# Side-chain substitutions in a minibinder against a bacterial DUF4367 domain-containing protein

The site on this bacterial DUF4367 domain-containing protein posed a problem of mixed chemistry. Lysines, arginines and acidic residues lay among a few nonpolar and aromatic side chains, spread over helices, strands and loops. A binder had to cover the nonpolar surface while leaving the charged groups either paired or exposed to water.

Target sequence: MKSVRLFFWGLGVGLLGIGIGTISAQAEPAPLFAPILPEIREKLPQGLQMRLPATLPERPETLYPFVKANDRGLQVYLAIDAECDRPSCSVGGASVFTQTGFASWQRKLENAEAIALPNGIQGYYLKLGEGEDADHYVIWQQDGAGYVIGTDSRNTERQELVQIAASMVSEPPIR

Starting minibinder, 63 residues: NKEEFIEAIRDVLEDNGVSEEEIEEVVEKLVKEYVDDDGSVSASVFEIFSDMDADELISLVKQ

In silico complex, binder last:
Amino acid sequence: MKSVRLFFWGLGVGLLGIGIGTISAQAEPAPLFAPILPEIREKLPQGLQMRLPATLPERPETLYPFVKANDRGLQVYLAIDAECDRPSCSVGGASVFTQTGFASWQRKLENAEAIALPNGIQGYYLKLGEGEDADHYVIWQQDGAGYVIGTDSRNTERQELVQIAASMVSEPPIR
Amino acid sequence: NKEEFIEAIRDVLEDNGVSEEEIEEVVEKLVKEYVDDDGSVSASVFEIFSDMDADELISLVKQ
């Protein structure tokens, strides 16, 4: 039995987009997301704004993004296998949901730990599963949408996951 | 495991009068996406989907 879905996730190496001159209204997500930005724009449900982190932790493995979407949300998954196209083989992800798509996550918040995110946003930290194979999540609402990021708790420290969420809160959404 | 995951999803859908054709569509998609090749299902995945109602489960297969 393997918990191959979510290996690890950590803090990024570069400060991409920060050292560049003028402040832009457009987001500057980590470079690895560039190939999927057109797909995100095409599949994003009406009225939602996708957010992606500007930096990701340094990893020995190359990460390959892929998109899943329906009328209630869009999810970006990261995998260490370029042929992975299912959440079960991913190592982490970031999601945006409509209010109706967020309902199941909203119900879990009563058992989650409240945390502060930038811009006065209250987020939540939640650990699901048991032992070393547990996954952990940061969950928040922003501008009428629900956001969730998650990964294997063995490979990404809580504070690293919170910092990734904070980056997403602070960066402009993908248009 | 896979069998427990399928049974949990089917129970919710059947209890809410979902057609067998639609149930099979939902089950097929969720198994394809979330069950590992060795038939295992992570505890976090099981917890996420066990809290969904029938409308939420059906929405996962709609575009």

All structures and binding outcomes described here were computational predictions, and none was measured.

In the starting model, helix 2 of the binder met target Lys68 and the stretch from Arg86 to Ser88. Helix 3 lay against target Trp105, Leu128 and Asp135, while binder Asp51 and Glu56 formed salt bridges with target Lys108 and Arg107, respectively. Each trial modified the best design so far, termed the parent, and was compared with it.

(1) Ala43Ser/Val45His was favored by the calculation. In helix 3, binder Ala43 had only grazed target Gly129, whereas serine packed against it and hydrogen-bonded to the backbone of target Glu130. Binder Val45 had made no stable contact, and histidine made only marginal ones with target Pro87 and Ser88. Binder Ser42 also came to rest against target Asp133. A small hydroxyl group pairing with exposed loop backbone offered a plausible explanation, but neither substitution was tested alone. Both were carried forward.

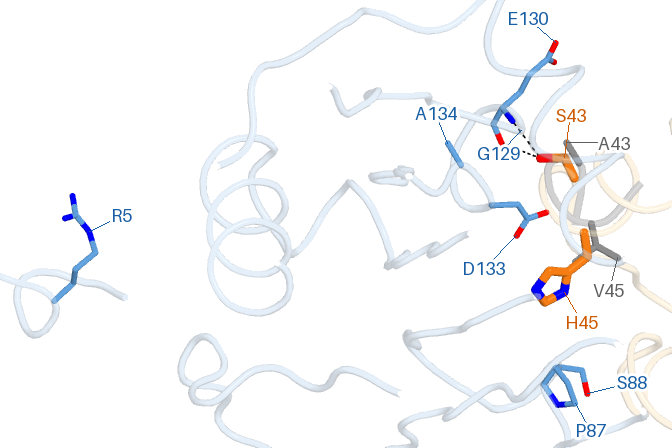
Ala43Ser/Val45His near target Pro87, Ser88, Gly129, Glu130 and Asp133, with old side chains in gray, new ones in orange and target residues in blue. Here and below, any dashes link polar atoms that lie close in one sampled model; a bond that most other predictions lack is treated as absent in the text.

(2) Ile48Leu left predicted binding essentially unchanged. Either isomer at this helix 3 position lay against target Trp105 and Leu128, and the leucine residue added a hydrogen bond from its backbone to target Lys108. Binder Asp51 gained a hydrogen bond to target Ser104 and a salt bridge to Arg107, and binder Met52 also reached Ser104. These additional contacts brought no clear benefit, and the parent kept isoleucine.

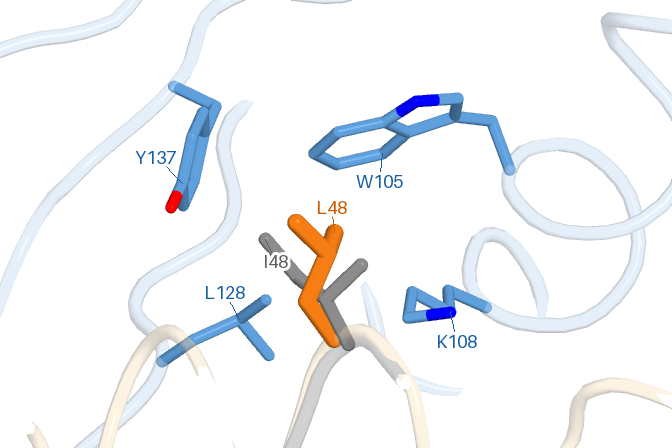
Ile48Leu with target Trp105, Lys108, Leu128 and Tyr137.

(3) Ser42Asn scored level with the parent. In the loop before helix 3, asparagine lay against target Asp133 just as serine had. Elsewhere, binder Asp36 gained a hydrogen bond to target Ser88, while binder Ser43 lost its packing against target Gly129. The larger amide found no new partner, which suggested that either small polar residue could serve here. The substitution was not retained.

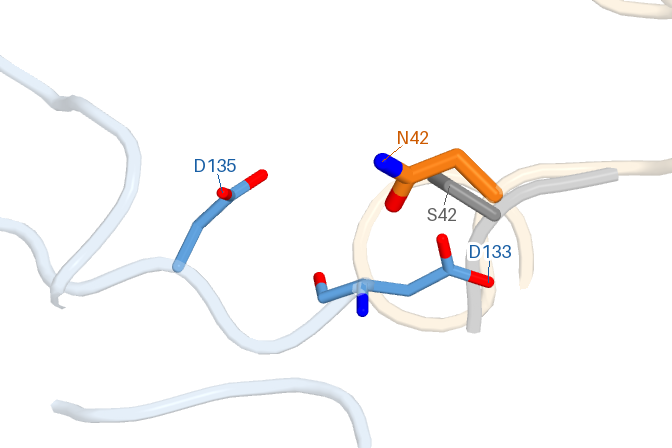
Ser42Asn with target Asp133 and Asp135.

(4) Asp51Glu/Gln63Glu scored below the parent. In the loop after helix 3, binder Glu51 preserved both the salt bridge to target Lys108 and the hydrogen bond from its own backbone to target Arg107. At the C terminus, binder Gln63 had lightly touched target Ala69, Asn70 and Asp71, and glutamate stayed near only Ala69 and Asn70. The contacts did little to explain the decline. A more flexible side chain at position 51, or an extra negative charge near target Asp71, could have been responsible. Both substitutions were discarded.

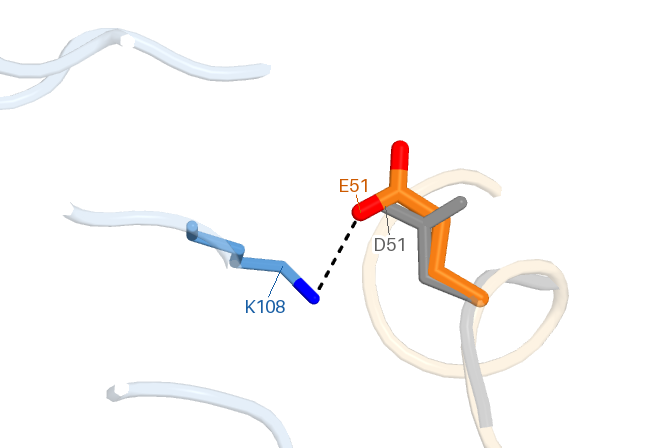
Asp51Glu with target Lys108.

(5) With Glu33Asp/Ser44Ala, predicted binding was about the same. The shorter acid in helix 2 maintained the salt bridge to target Lys68, the packing against Pro87 and the backbone hydrogen bonding to Ser88. In helix 3, alanine still lay against target Leu128 and Asp135 but lacked the serine's hydrogen bond to Asp135. The backbone of binder Val35 gained a hydrogen bond to target Arg86. The Ser44 hydroxyl thus appeared dispensable, although opposing effects of the two substitutions could have cancelled. The parent was kept.

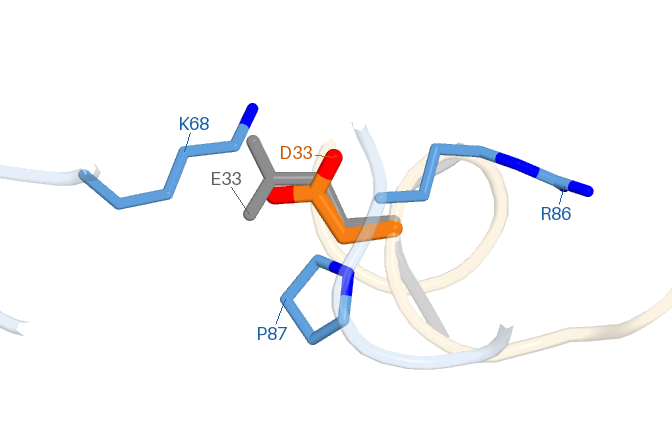
Glu33Asp with target Lys68, Arg86 and Pro87.

(6) Tyr34Met was strongly disfavored by the calculation. In helix 2 of the parent, the tyrosine had rested against target Pro87, but with methionine the binder could not be placed reliably on the target. Aromatic rings often stack well on proline, and a flexible thioether may have been a poor replacement for that flat surface. A role for tyrosine in supporting the binder's own fold was also possible. Tyr34 stayed.

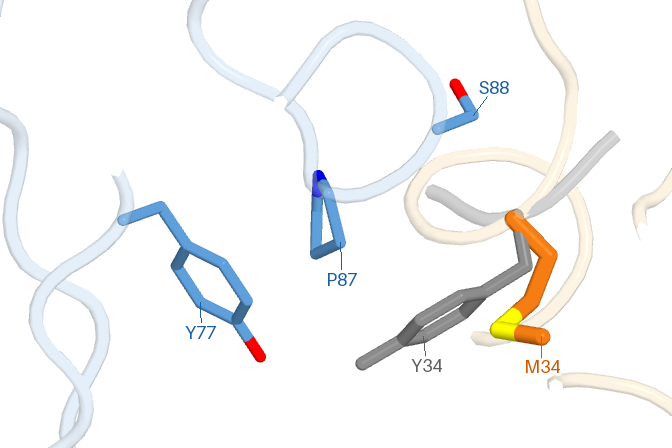
Tyr34Met in an overlay of the two designs, with target Tyr77, Pro87 and Ser88.

(7) Lys32Tyr improved the modelled interface. The lysine in helix 2 had contributed only a hydrogen bond from its backbone to target Arg86. Tyrosine kept that bond, packed against the arginine and hydrogen-bonded to target Asp85, although binder Ser42 lost contact with target Asp133. The phenol seemed well suited to these adjacent opposite charges, offering a ring to the arginine and a hydroxyl to the aspartate. Removing a positive charge near Arg86 may also have helped. This variant became the parent.

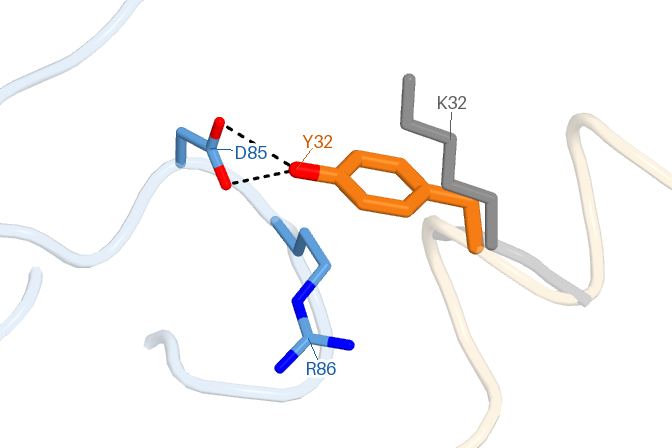
Lys32Tyr with target Asp85 and Arg86.

(8) Asp51Tyr was far inferior by the score. The backbone of this loop residue still hydrogen-bonded to target Arg107, but the salt bridge with target Lys108 gave way to simple packing. Binder Ile48 also lost contact with target Leu128. New contacts from binder Ser42 and Ser43 to target Asp133, and from binder Ser44 to target Tyr137, did not compensate. This basic patch probably preferred a compact acid, a reading compatible with trial 4, where the longer acid had been part of a lower-scoring pair. Asp51 was retained.

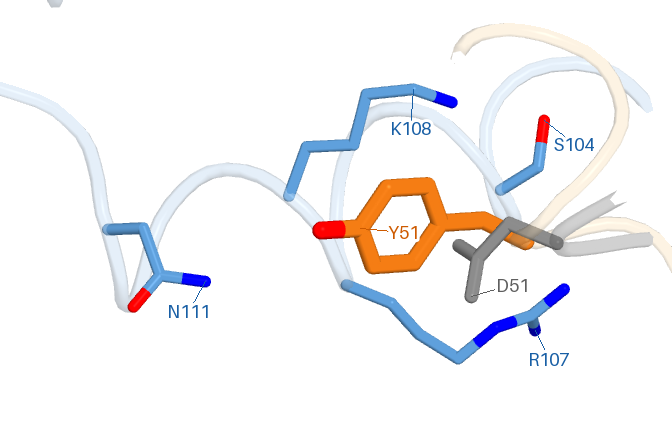
Asp51Tyr with target Ser104, Arg107, Lys108 and Asn111.

(9) Gln63Met scored above the parent. The binder's terminal glutamine had merely brushed target Ala69 and Asp71, whereas methionine settled against target Lys68, Ala69, Asn70 and Gln75. Although mostly polar, these strand residues also present methyl and methylene groups, which a flexible nonpolar side chain could plausibly cover. Binder Ser42 regained contact with target Asp133, and the backbone of binder Glu47 hydrogen-bonded to target Lys108. Binder Lys29 came close to target Lys68, a potentially repulsive pairing. Met63 was carried forward.

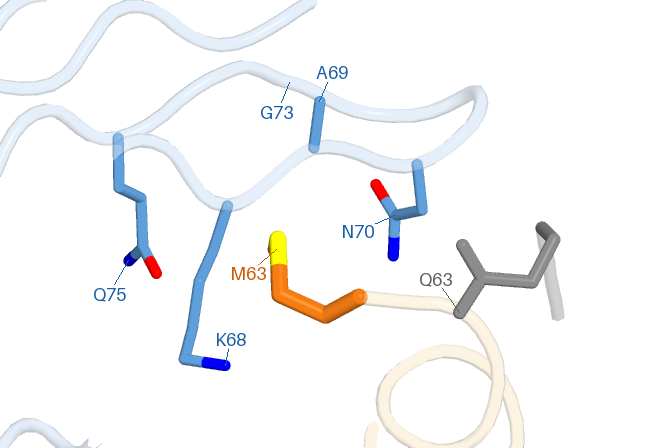
Gln63Met in an overlay of the two designs, with target Lys68, Ala69, Asn70 and Gln75.

(10) Ile48Leu, repeated on the new parent, again made no appreciable difference to predicted binding. Leucine preserved the contact with target Trp105, and its backbone gained a hydrogen bond to target Lys108 as that of binder Glu47 lost one. Binder Ser44 hydrogen-bonded to the backbone of target Asp133, and binder Asp51 and Met52 again reached target Ser104. The agreement between two backgrounds suggested that either branched aliphatic residue suited the tryptophan. Isoleucine remained.

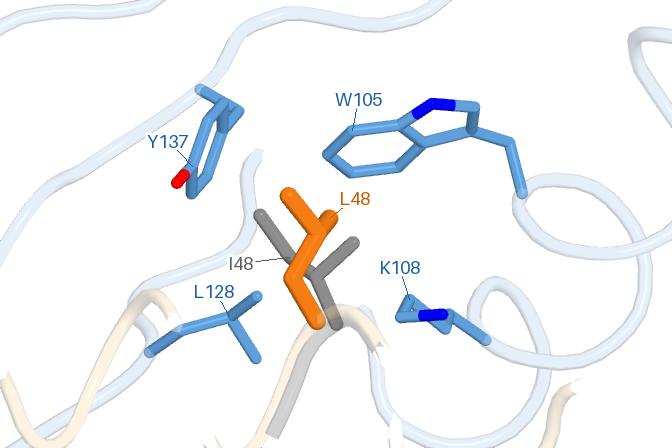
Ile48Leu with target Trp105, Lys108, Leu128 and Tyr137.

(11) Glu56Gln was neither favored nor disfavored by the calculation. In helix 4, the salt bridge to target Arg107 was replaced by hydrogen bonds to target Ser104 and Arg107, and binder Asp51 gained packing against Ser104. A neutral amide apparently served as well as the charge, perhaps because water and ions weaken salt bridges at a protein surface. The substitution was not adopted.

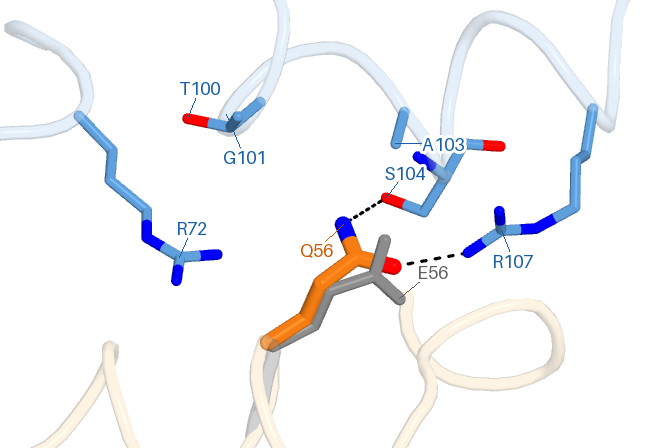
Glu56Gln with target Arg72, Ala103, Ser104 and Arg107.

(12) With Glu33Trp, the modelled interface deteriorated sharply. The glutamate had tied helix 2 to target Lys68, Pro87 and Ser88 through a salt bridge, packing and backbone hydrogen bonds. In the variant the binder shifted, and tryptophan lay instead against target Lys108, Leu126 and Leu128. Binder Ser43 lost its packing on target Gly129, and binder Glu47 its hydrogen bond to target Lys108. Since aspartate had been tolerated in trial 5, the loss of charge, the added bulk or both probably disrupted this anchor. The parent was kept.

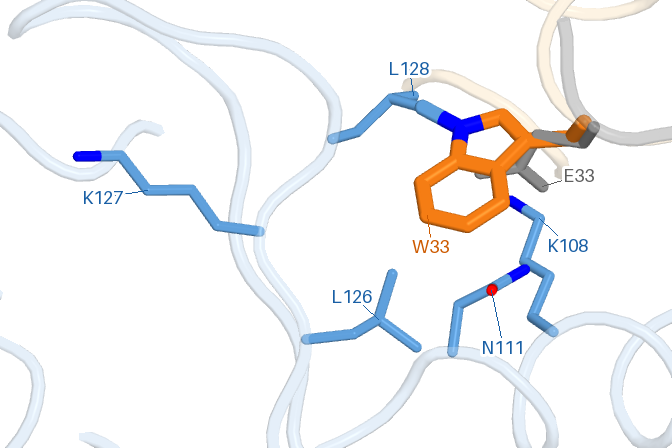
Glu33Trp in an overlay of the two designs, with target Lys108, Leu126 and Leu128.

(13) Tyr34Ile scored far below the parent. As with methionine, no dependable binding arrangement emerged once the ring that had lain against target Pro87 was removed. Two differently shaped nonpolar replacements had now fared badly, suggesting that hydrophobicity alone was insufficient. Whether the ring or its hydroxyl mattered more was not resolved, and tyrosine was retained.

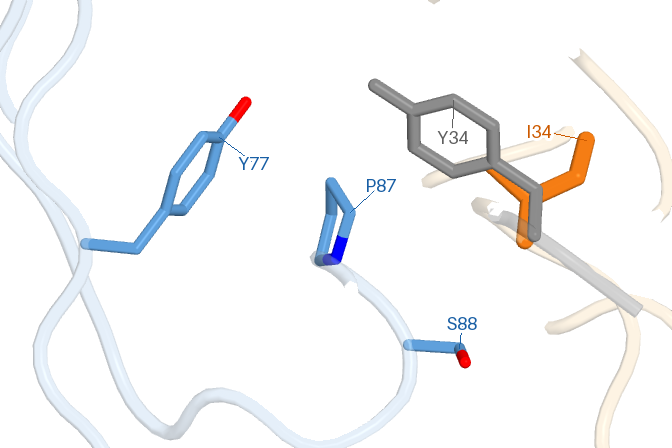
Tyr34Ile in an overlay of the two designs, with target Tyr77, Pro87 and Ser88.

(14) Ser44Asp greatly reduced predicted binding. The serine in helix 3 had fitted against target Leu128 and Asp135 and hydrogen-bonded to Asp135 and Tyr137. Aspartate made no lasting contact, and the binder moved, separating its Ser42 from target Asp133 and its Met63 from target Lys68. Given the tolerance of alanine in trial 5, the missing hydroxyl was a less likely cause than a larger, negatively charged group placed beside target Asp135. The variant was discarded.

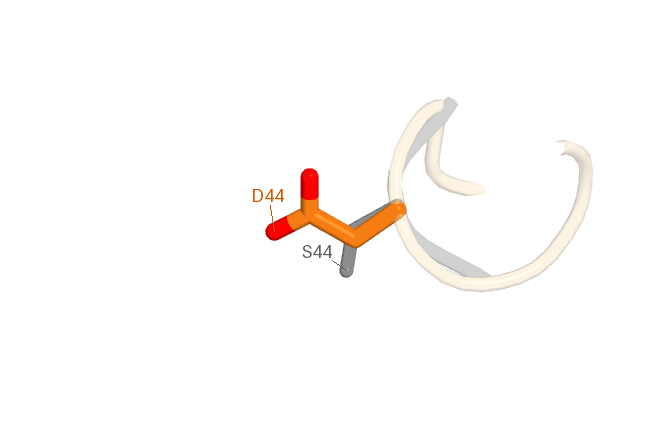
Ser44Asp in an overlay of the two designs.

(15) Lys62Phe was markedly inferior by the score. The lysine at the end of helix 4 had made only glancing contact with target Ala69 and Asn70, yet the phenylalanine variant could not be positioned with any certainty. Those slight contacts did not account for so large an effect. Lysine may have helped the binder itself, as positive charge often stabilizes the C-terminal end of a helix. It remained in the parent.

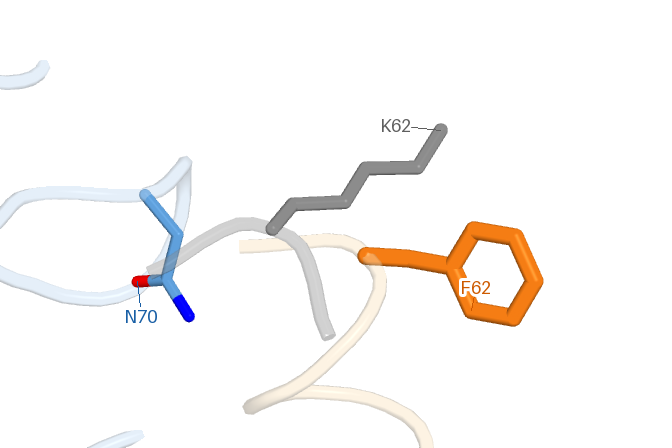
Lys62Phe in an overlay of the two designs, with target Asn70.

(16) Val35Trp/Met63Tyr was heavily disfavored by the calculation. In the loop after helix 2, valine had skimmed target Arg86, and tryptophan found no stable partner. The binder adopted a different orientation, in which Tyr63 left the methionine's site for a surface including target Tyr77, Ser90 to Gly92, Gly150 and Thr151. There it hydrogen-bonded to target Asp135 and the backbones of Val91 and Asp152. Extensive contacts at one residue therefore did not ensure a better modelled interface. Either bulky substitution could have caused the rearrangement, and neither was kept.

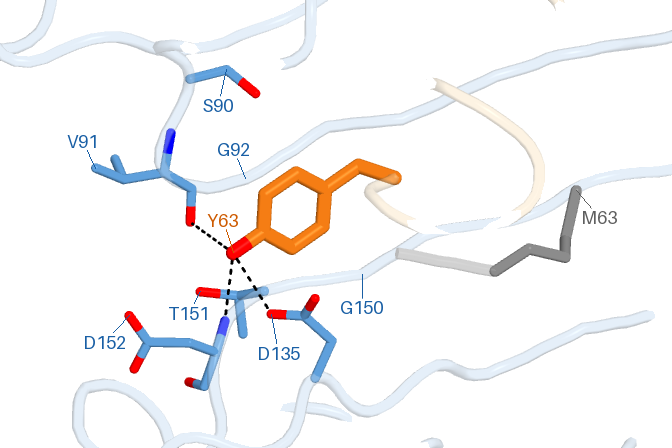
Met63Tyr in an overlay of the two designs, with target Ser90, Val91, Asp135 and Asp152.

The best design overall was that of trial 9, which carried Lys32Tyr/Ala43Ser/Val45His/Gln63Met. It scored far above the starting design, and its interface was predicted with confidence.

Final sequence: NKEEFIEAIRDVLEDNGVSEEEIEEVVEKLVYEYVDDDGSVSSSHFEIFSDMDADELISLVKM

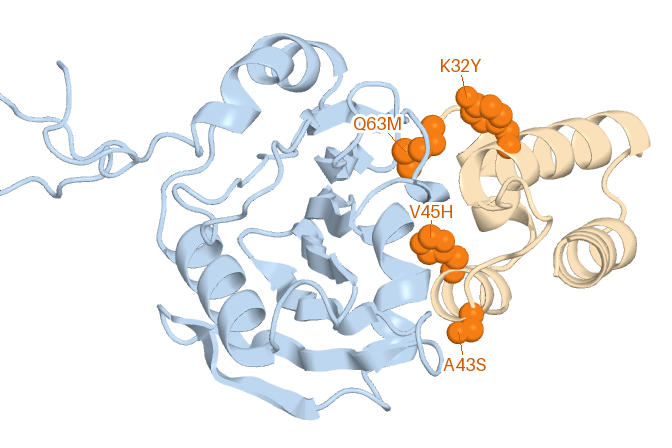
The final complex, with the target in pale blue, the binder in pale orange and side chains that differ from the start as orange spheres.

Taken together, the predictions favored a binder that held target Lys68 and the Asp85 to Ser88 segment through three consecutive residues. These were a tyrosine at position 32 for target Asp85 and Arg86, an acid at 33 for Lys68, and a tyrosine at 34 for Pro87. Along helix 3, they favored a small neutral residue at 44 beside target Asp135 and accepted either isoleucine or leucine at 48 against Trp105. Binder Ser43 and His45 were supported only as a pair. The target's basic helix was best met by aspartate at 51, with either glutamate or glutamine at 56, and the strand surface around target Ala69 by methionine at 63. The predictions argued against aliphatic replacements for binder Tyr34, negative charge at 44, and the aromatic residues tried at 33, 51 and 62.